The target is small ribosomal subunit protein bS20 from Acidobacteriota.

Target sequence: MANHKSAEKRARQNEKQRIRSRSHRTRLRNQIKKLRKSVESGELDTARELLRPTLAMVDRSVQKGLLHDNAAARTKSRLTRLLNQTAAQG

Starting binder sequence: SEEEANAEEDEELEEEVSELKERFEREHGDDPDIMRRGAVANSKLMEAASSAFFAETPEERARRQRVFRRRMRAYEALADQ

Here is the predicted structure of the unmutated complex.
Amino acid sequence: MANHKSAEKRARQNEKQRIRSRSHRTRLRNQIKKLRKSVESGELDTARELLRPTLAMVDRSVQKGLLHDNAAARTKSRLTRLLNQTAAQG
Amino acid sequence: SEEEANAEEDEELEEEVSELKERFEREHGDDPDIMRRGAVANSKLMEAASSAFFAETPEERARRQRVFRRRMRAYEALADQ
Repeated sequence: MANHKSAEKRARQNEKQRIRSRSHRTRLRNQIKKLRKSVESGELDTARELLRPTLAMVDRSVQKGLLHDNAAARTKSRLTRLLNQTAAQG
Repeated sequence: SEEEANAEEDEELEEEVSELKERFEREHGDDPDIMRRGAVANSKLMEAASSAFFAETPEERARRQRVFRRRMRAYEALADQ
């Protein structure tokens, strides 16, 4: 039988975690979009400045258990190659 | 907005994974073999969810979410044992 008070405490903790996770995911997604748009627009100085902070946010998401490390590693590699390939072309 | 809709979808996927993981631990927590198999299934599911999170286009996101749903069904089938 579930303990009523334990279930209420867990529900409050789950809601706090959900709010924090939503905020973190939104910031990370927006950061990645900002980097991709900078590369797409040819604003390479901006893109270079954004790369390391963006990669660090991806790493923190893995450390927090919000994202899987394999998917994060592939994305970090793709973002780095995107910038490097665009810079070489221009 | 598209960003808000994507964030809502991400939250829904995360909640589904968490609920199934909690159910799995409740129903199978005393069986090390099935718990080990559950951990593998959960890791594959998390990978699919994270892959969908990182998708660049709505079409790519939809494809990756279909992988997530397939892996979710496999995890549910394991939990039903």

All structures and outcomes here are computed predictions, not laboratory measurements.

Problem: The starting binder is the first working design. What happens with Ala7Asn in its first helix and Phe53Ala in its second?

Solution: The modelled interaction gets much weaker. Binder Phe53 lies against target Arg25, Leu28, Arg29 and Leu67, whereas Ala7 only grazes target Thr26. The variant cannot be placed reliably on the target. Losing the ring is the likelier cause, though the edits are not separated, and neither is kept.

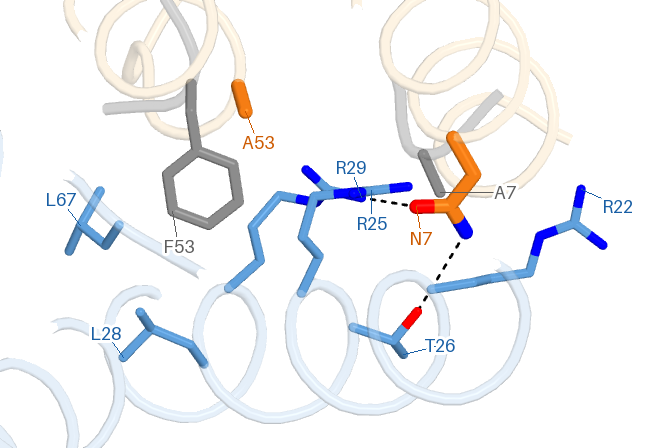
Phe53Ala and Ala7Asn, with old side chains in gray, new ones in orange, and target Arg22, Arg25, Thr26, Leu28, Arg29 and Leu67 in blue. Only one of the repeated predictions is pictured each time, with dashes for its possible hydrogen bonds; the text follows the consensus of the predictions, so the two can differ.

Problem: How does Phe53Met, a flexible nonpolar chain in place of the ring, compare?

Solution: It is predicted to impair binding. Methionine still reaches target Arg25 and Leu28 but gives up Arg29 and Leu67, and neighboring binder Phe54 loses target Ala71 and Ala72. A slender chain apparently cannot cover the same surface as a broad ring, so Phe53 stays.

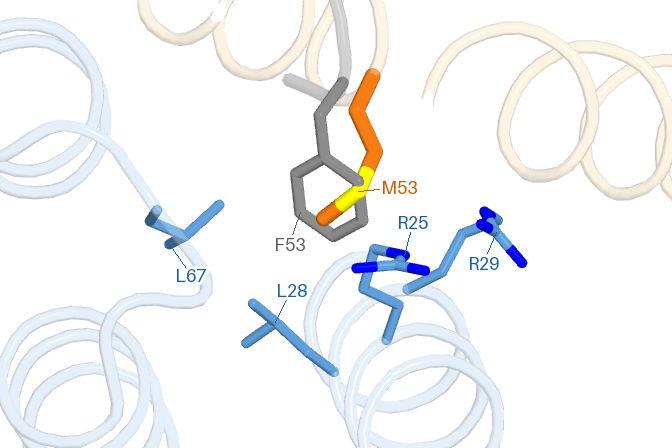
Phe53Met beside target Arg25, Leu28, Arg29 and Leu67.

Problem: What if Phe53Met is combined with Glu47Arg, also in the second helix?

Solution: The pair is strongly disfavored by the calculation and is dropped. Binder Glu47 forms a salt bridge with target Arg74 in the working design, while the variant has no dependable bound arrangement. Since Phe53Met alone costs less, the charge reversal seems to add harm, plausibly by setting one arginine against another.

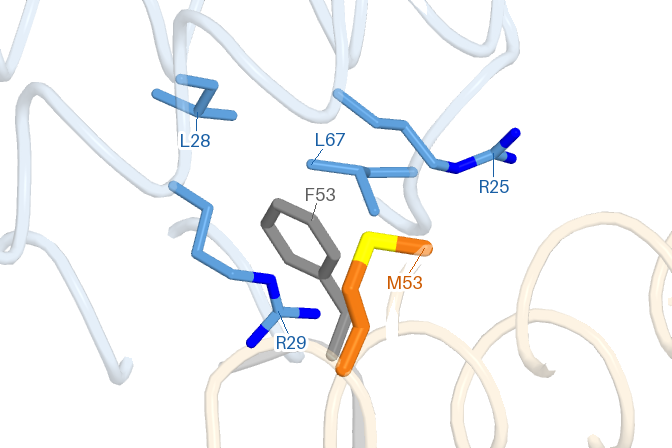
Phe53Met, overlaid on the working design's pose, with target Arg25, Leu28, Arg29 and Leu67.

Problem: What does Leu13Asn do in the binder's first helix?

Solution: It is computed to be favorable and enters the working design. Neither leucine nor asparagine makes lasting contact with the target here, so the contacts do not explain the gain.

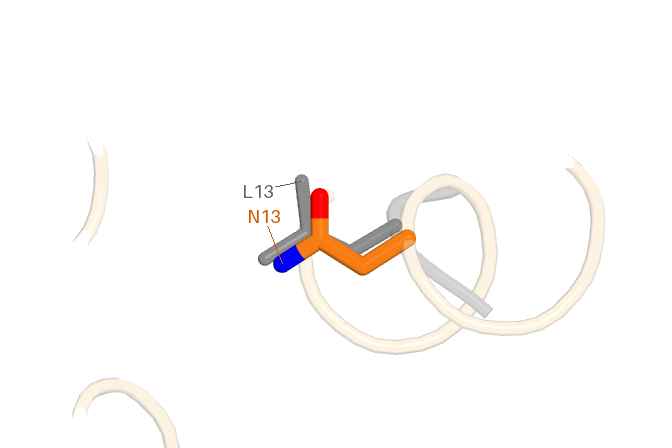
Leu13Asn, with no target residue near enough to draw.

Problem: This round makes Ser50Val and Phe53Val in the second helix. How does the design fare?

Solution: It is expected to be a much weaker binder, and both edits are discarded. Binder Ser50 nestles against target Leu67 and His68 and hydrogen-bonds to the His68 backbone. Valine offers neither that hydroxyl nor the reach of Phe53, and the variant's placement becomes uncertain. Either loss could be responsible.

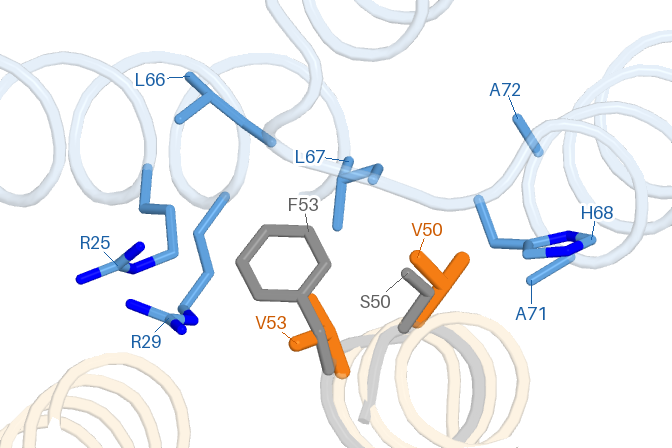
Ser50Val and Phe53Val, overlaid on the working design's pose, near target Arg25, Arg29, Leu67 and His68.

Problem: Does Asp10Glu, which lengthens an acidic side chain in the first helix, make a difference?

Solution: Predicted binding is about unchanged. Glutamate preserves the salt bridge to target Arg29 and adds another to Arg25, against which it also rests. The extra pairing may be offset by the cost of ordering a longer chain. Asp10 remains.

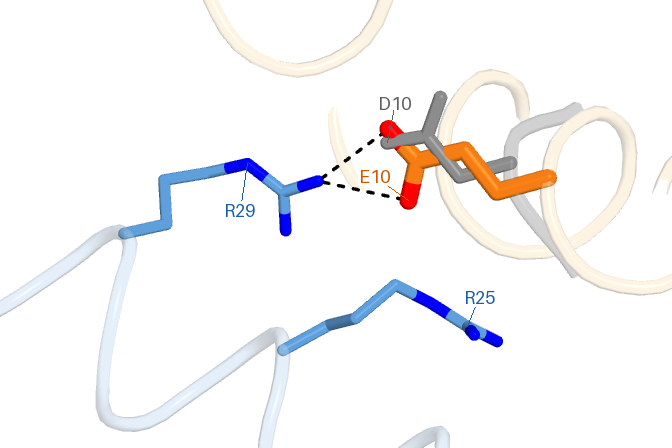
Asp10Glu with target Arg25 and Arg29.

Problem: What follows from Glu12Ala in the first helix together with Arg64Leu in the third?

Solution: The modelled interaction gets stronger, and both edits are carried forward. Binder Arg64 sits near the similarly positive target Arg78. After the edits, binder Glu60 forms a salt bridge with Arg78, and binder Ser51 hydrogen-bonds to target Arg74. Leu64 makes no persistent target contact, nor does either residue at position 12. Relief of repulsion is a reasonable reading, although neither edit is tested alone.

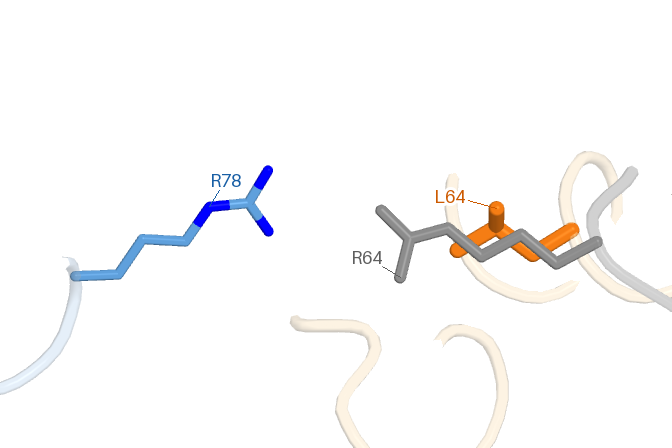
Arg64Leu and target Arg78.

Problem: How does the working design respond to Phe53Gln, a polar amide in the second helix?

Solution: The edit is computed to be highly unfavorable and is set aside. Glutamine merely brushes target Arg25 and Arg29, abandoning Leu28 and Leu67. Elsewhere, salt bridges to target Arg22 and Arg74 disappear, while one to Arg78 appears. An amide is probably a poor partner for the leucines that the ring covers.

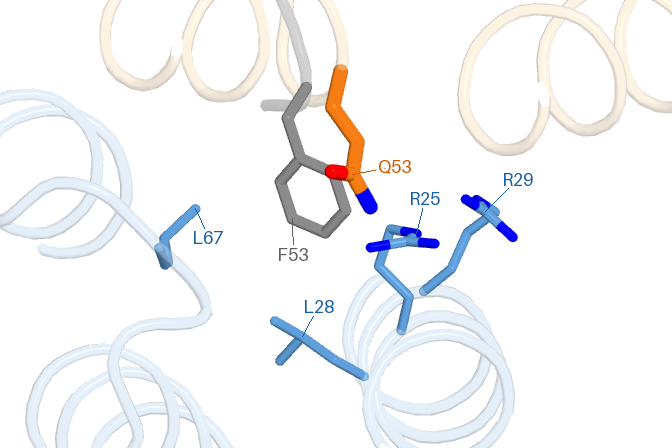
Phe53Gln facing target Arg25, Leu28, Arg29 and Leu67.

Problem: What is the effect of Ser50Asn in the second helix plus Glu56Tyr in the following loop?

Solution: Together they are predicted to impair binding severely, so neither is adopted. No trustworthy pose emerges. Asparagine may be too large for serine's place against the target His68 backbone, and tyrosine cannot reproduce the salt bridge from binder Glu56 to target Arg36. This round cannot apportion the damage.

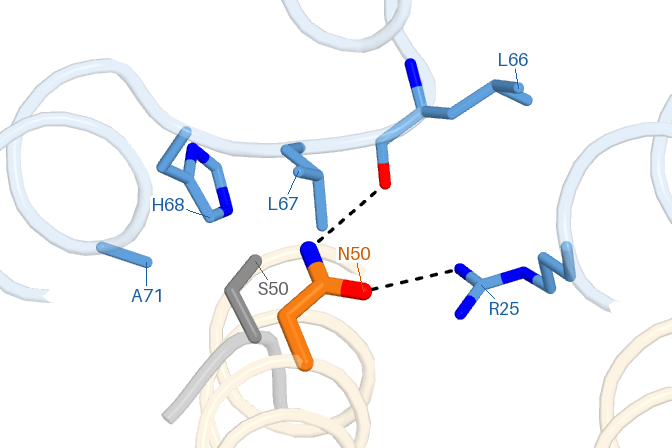
Ser50Asn among target Arg25, Leu66, Leu67, His68 and Ala71.

Problem: What about Phe53Leu, which trades the ring for a branched hydrocarbon?

Solution: The variant is expected to be a weaker binder. Leucine only skims target Arg25, Arg29 and Leu67 and misses Leu28. Binder Phe54 picks up target Leu28 but loses Val58. As with methionine, hydrophobicity alone seems insufficient without the ring's size and flat shape, and Phe53 is retained.

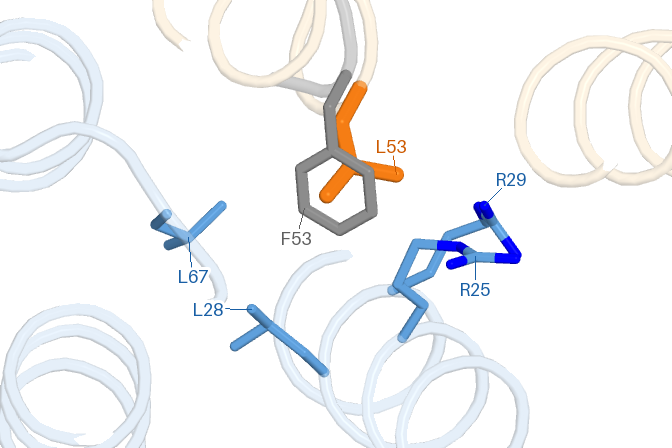
Phe53Leu with target Arg25, Leu28, Arg29 and Leu67.

Problem: Ser43Thr adds a methyl group in the second helix. What is the result?

Solution: The calculation disfavors it. Binder Ser43 hydrogen-bonds with target His68 through both backbone and side chain, whereas threonine hardly meets that histidine. Threonine still has a hydroxyl, so its branch presumably disturbs the geometry. The working design keeps serine.

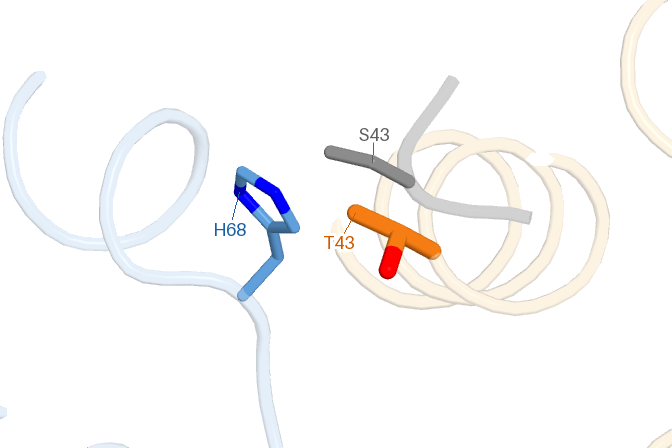
Ser43Thr next to target His68.

Problem: What happens when Glu14Phe replaces an acid with an aromatic ring in the first helix?

Solution: The edit is predicted to improve binding and joins the working design. Binder Glu14 forms a salt bridge with target Arg25, while phenylalanine lies against both Arg25 and Leu67. Binder Glu11 meanwhile shifts its charge pairing from target Arg22 to Arg25 and Arg29. Arginine has a hydrocarbon stem as well as a charged tip, so the gain may come from giving Arg25 a nonpolar neighbor while another acid meets its charge.

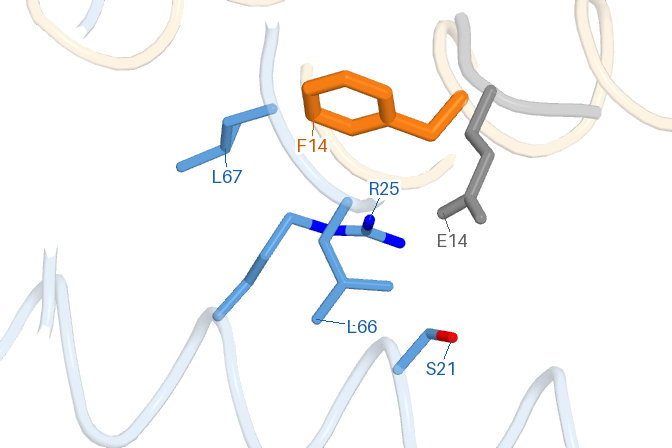
Glu14Phe with target Ser21, Arg25, Leu66 and Leu67.

Problem: How does Ala55Val, in the loop after the second helix, affect the design?

Solution: The modelled interaction stays about as strong. Alanine lightly touches target Arg36, and valine finds no regular partner, suggesting that this position contributes little. The edit is not kept.

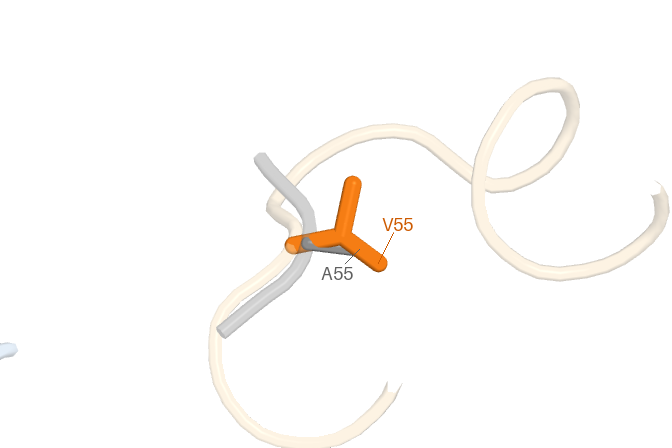
Ala55Val, with no target residue close enough to show.

Problem: Where do Glu22Thr in the first helix and Glu47Tyr in the second leave the design?

Solution: The pair is computed to be roughly neutral and is not carried forward. Binder position 22 loses a marginal contact with target Asn14. Tyr47 stays against target His68 and Asn70, adds Ala71, and replaces the salt bridge to Arg74 with a hydrogen bond. The gains and losses may balance.

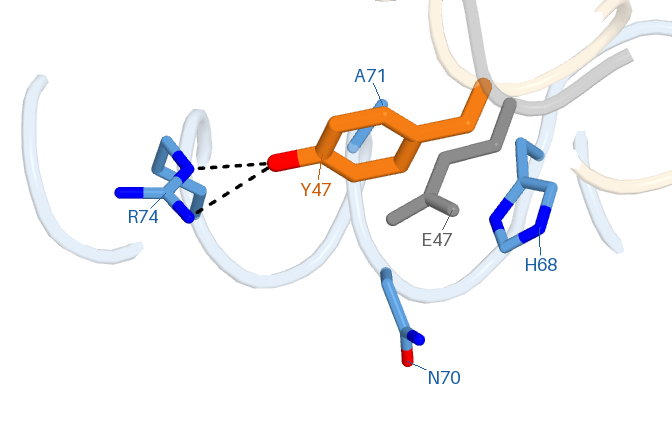
Glu47Tyr alongside target His68, Asn70, Ala71 and Arg74.

Problem: What does Glu47Gln do by removing the charge while keeping a similar shape?

Solution: Expected binding is much the same. Glutamine remains against target His68 but lets go of Asn70 and Arg74. Binder Glu60 now pairs with Arg74, which may compensate. Glu47 stays, though its charge appears dispensable.

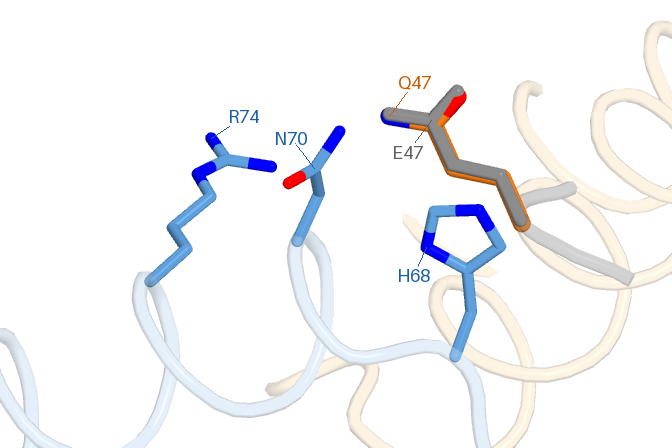
Glu47Gln near target His68, Asn70 and Arg74.

Problem: How does Phe14Ile in the first helix compare with the working design?

Solution: The calculation has no clear preference, so Phe14 remains. Isoleucine loses target Leu67 but still leans on Arg25. This suggests that nonpolar contact with Arg25 matters more here than aromaticity.

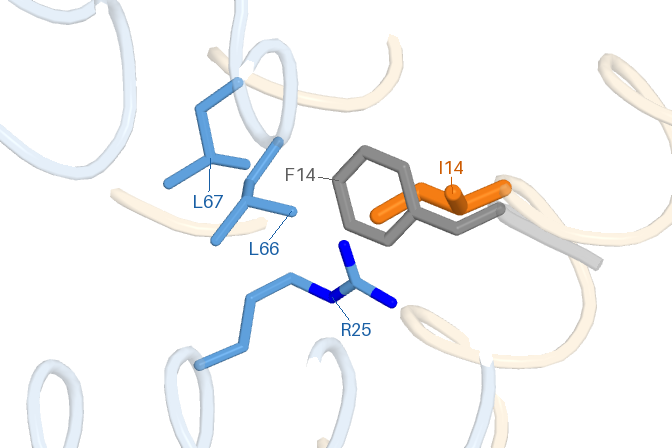
Phe14Ile beside target Arg25, Leu66 and Leu67.

Problem: What comes of Glu56Asp, which shortens an acidic side chain in the binder's loop?

Solution: Predicted binding holds about level. Aspartate maintains the salt bridge with target Arg36 but no longer rests against Arg78, a contact that seems to matter little. The edit is not adopted.

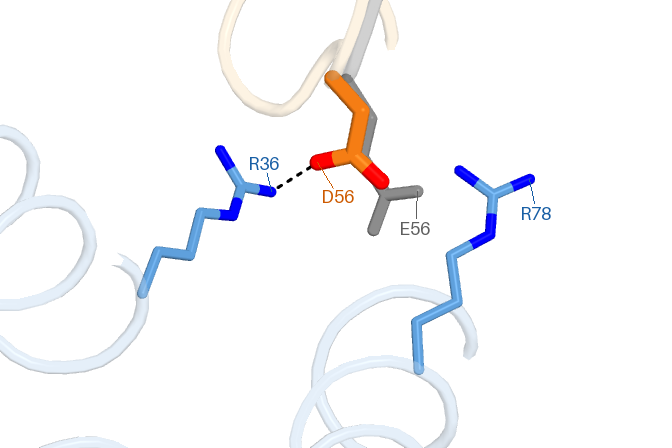
Glu56Asp with target Arg36 and Arg78.

The best design overall carries Glu12Ala, Leu13Asn, Glu14Phe and Arg64Leu. It is expected to be a much stronger binder than the starting design, and its interface is predicted with confidence.

Final binder sequence: SEEEANAEEDEANFEEVSELKERFEREHGDDPDIMRRGAVANSKLMEAASSAFFAETPEERARLQRVFRRRMRAYEALADQ

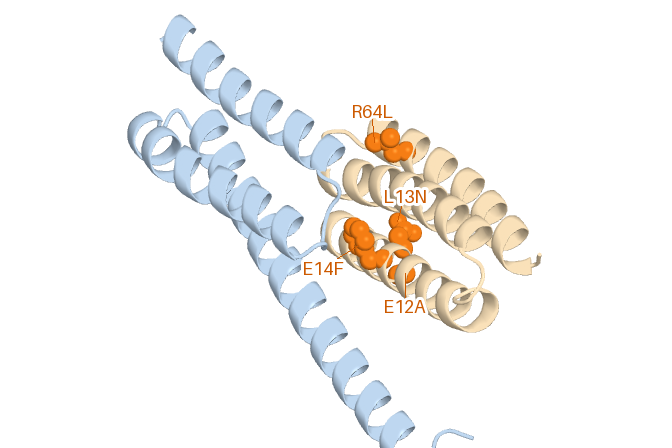
The whole final complex, with the target pale blue, the binder pale orange, and side chains that differ from the start as orange spheres.

The predictions favor a binder with a nonpolar center and acidic surroundings. Binder Phe53 covers target Arg25, Leu28, Arg29 and Leu67, and no replacement tried matches it. Binder Phe54 lies against target Leu28, Ile32, Val58, Leu67, Ala71, Ala72 and Thr75, though no edit tests its importance. At binder position 14, a sizable nonpolar side chain is favored, with phenylalanine and isoleucine performing alike.

Beside target His68, the calculations prefer small hydrogen-bonding side chains: serine at binder position 43 and probably at 50, which is only edited alongside other positions. Binder Glu3, Asp10, Glu11, Glu47, Glu56 and Glu60 meet the target's lysine and arginine side chains. Either acid serves at positions 10 and 56, and position 47 tolerates a neutral polar residue. The predictions argue against shrinking the ring at 53 or replacing it with a polar group, enlarging the serines by target His68, and placing positive charge opposite target Arg74 or Arg78.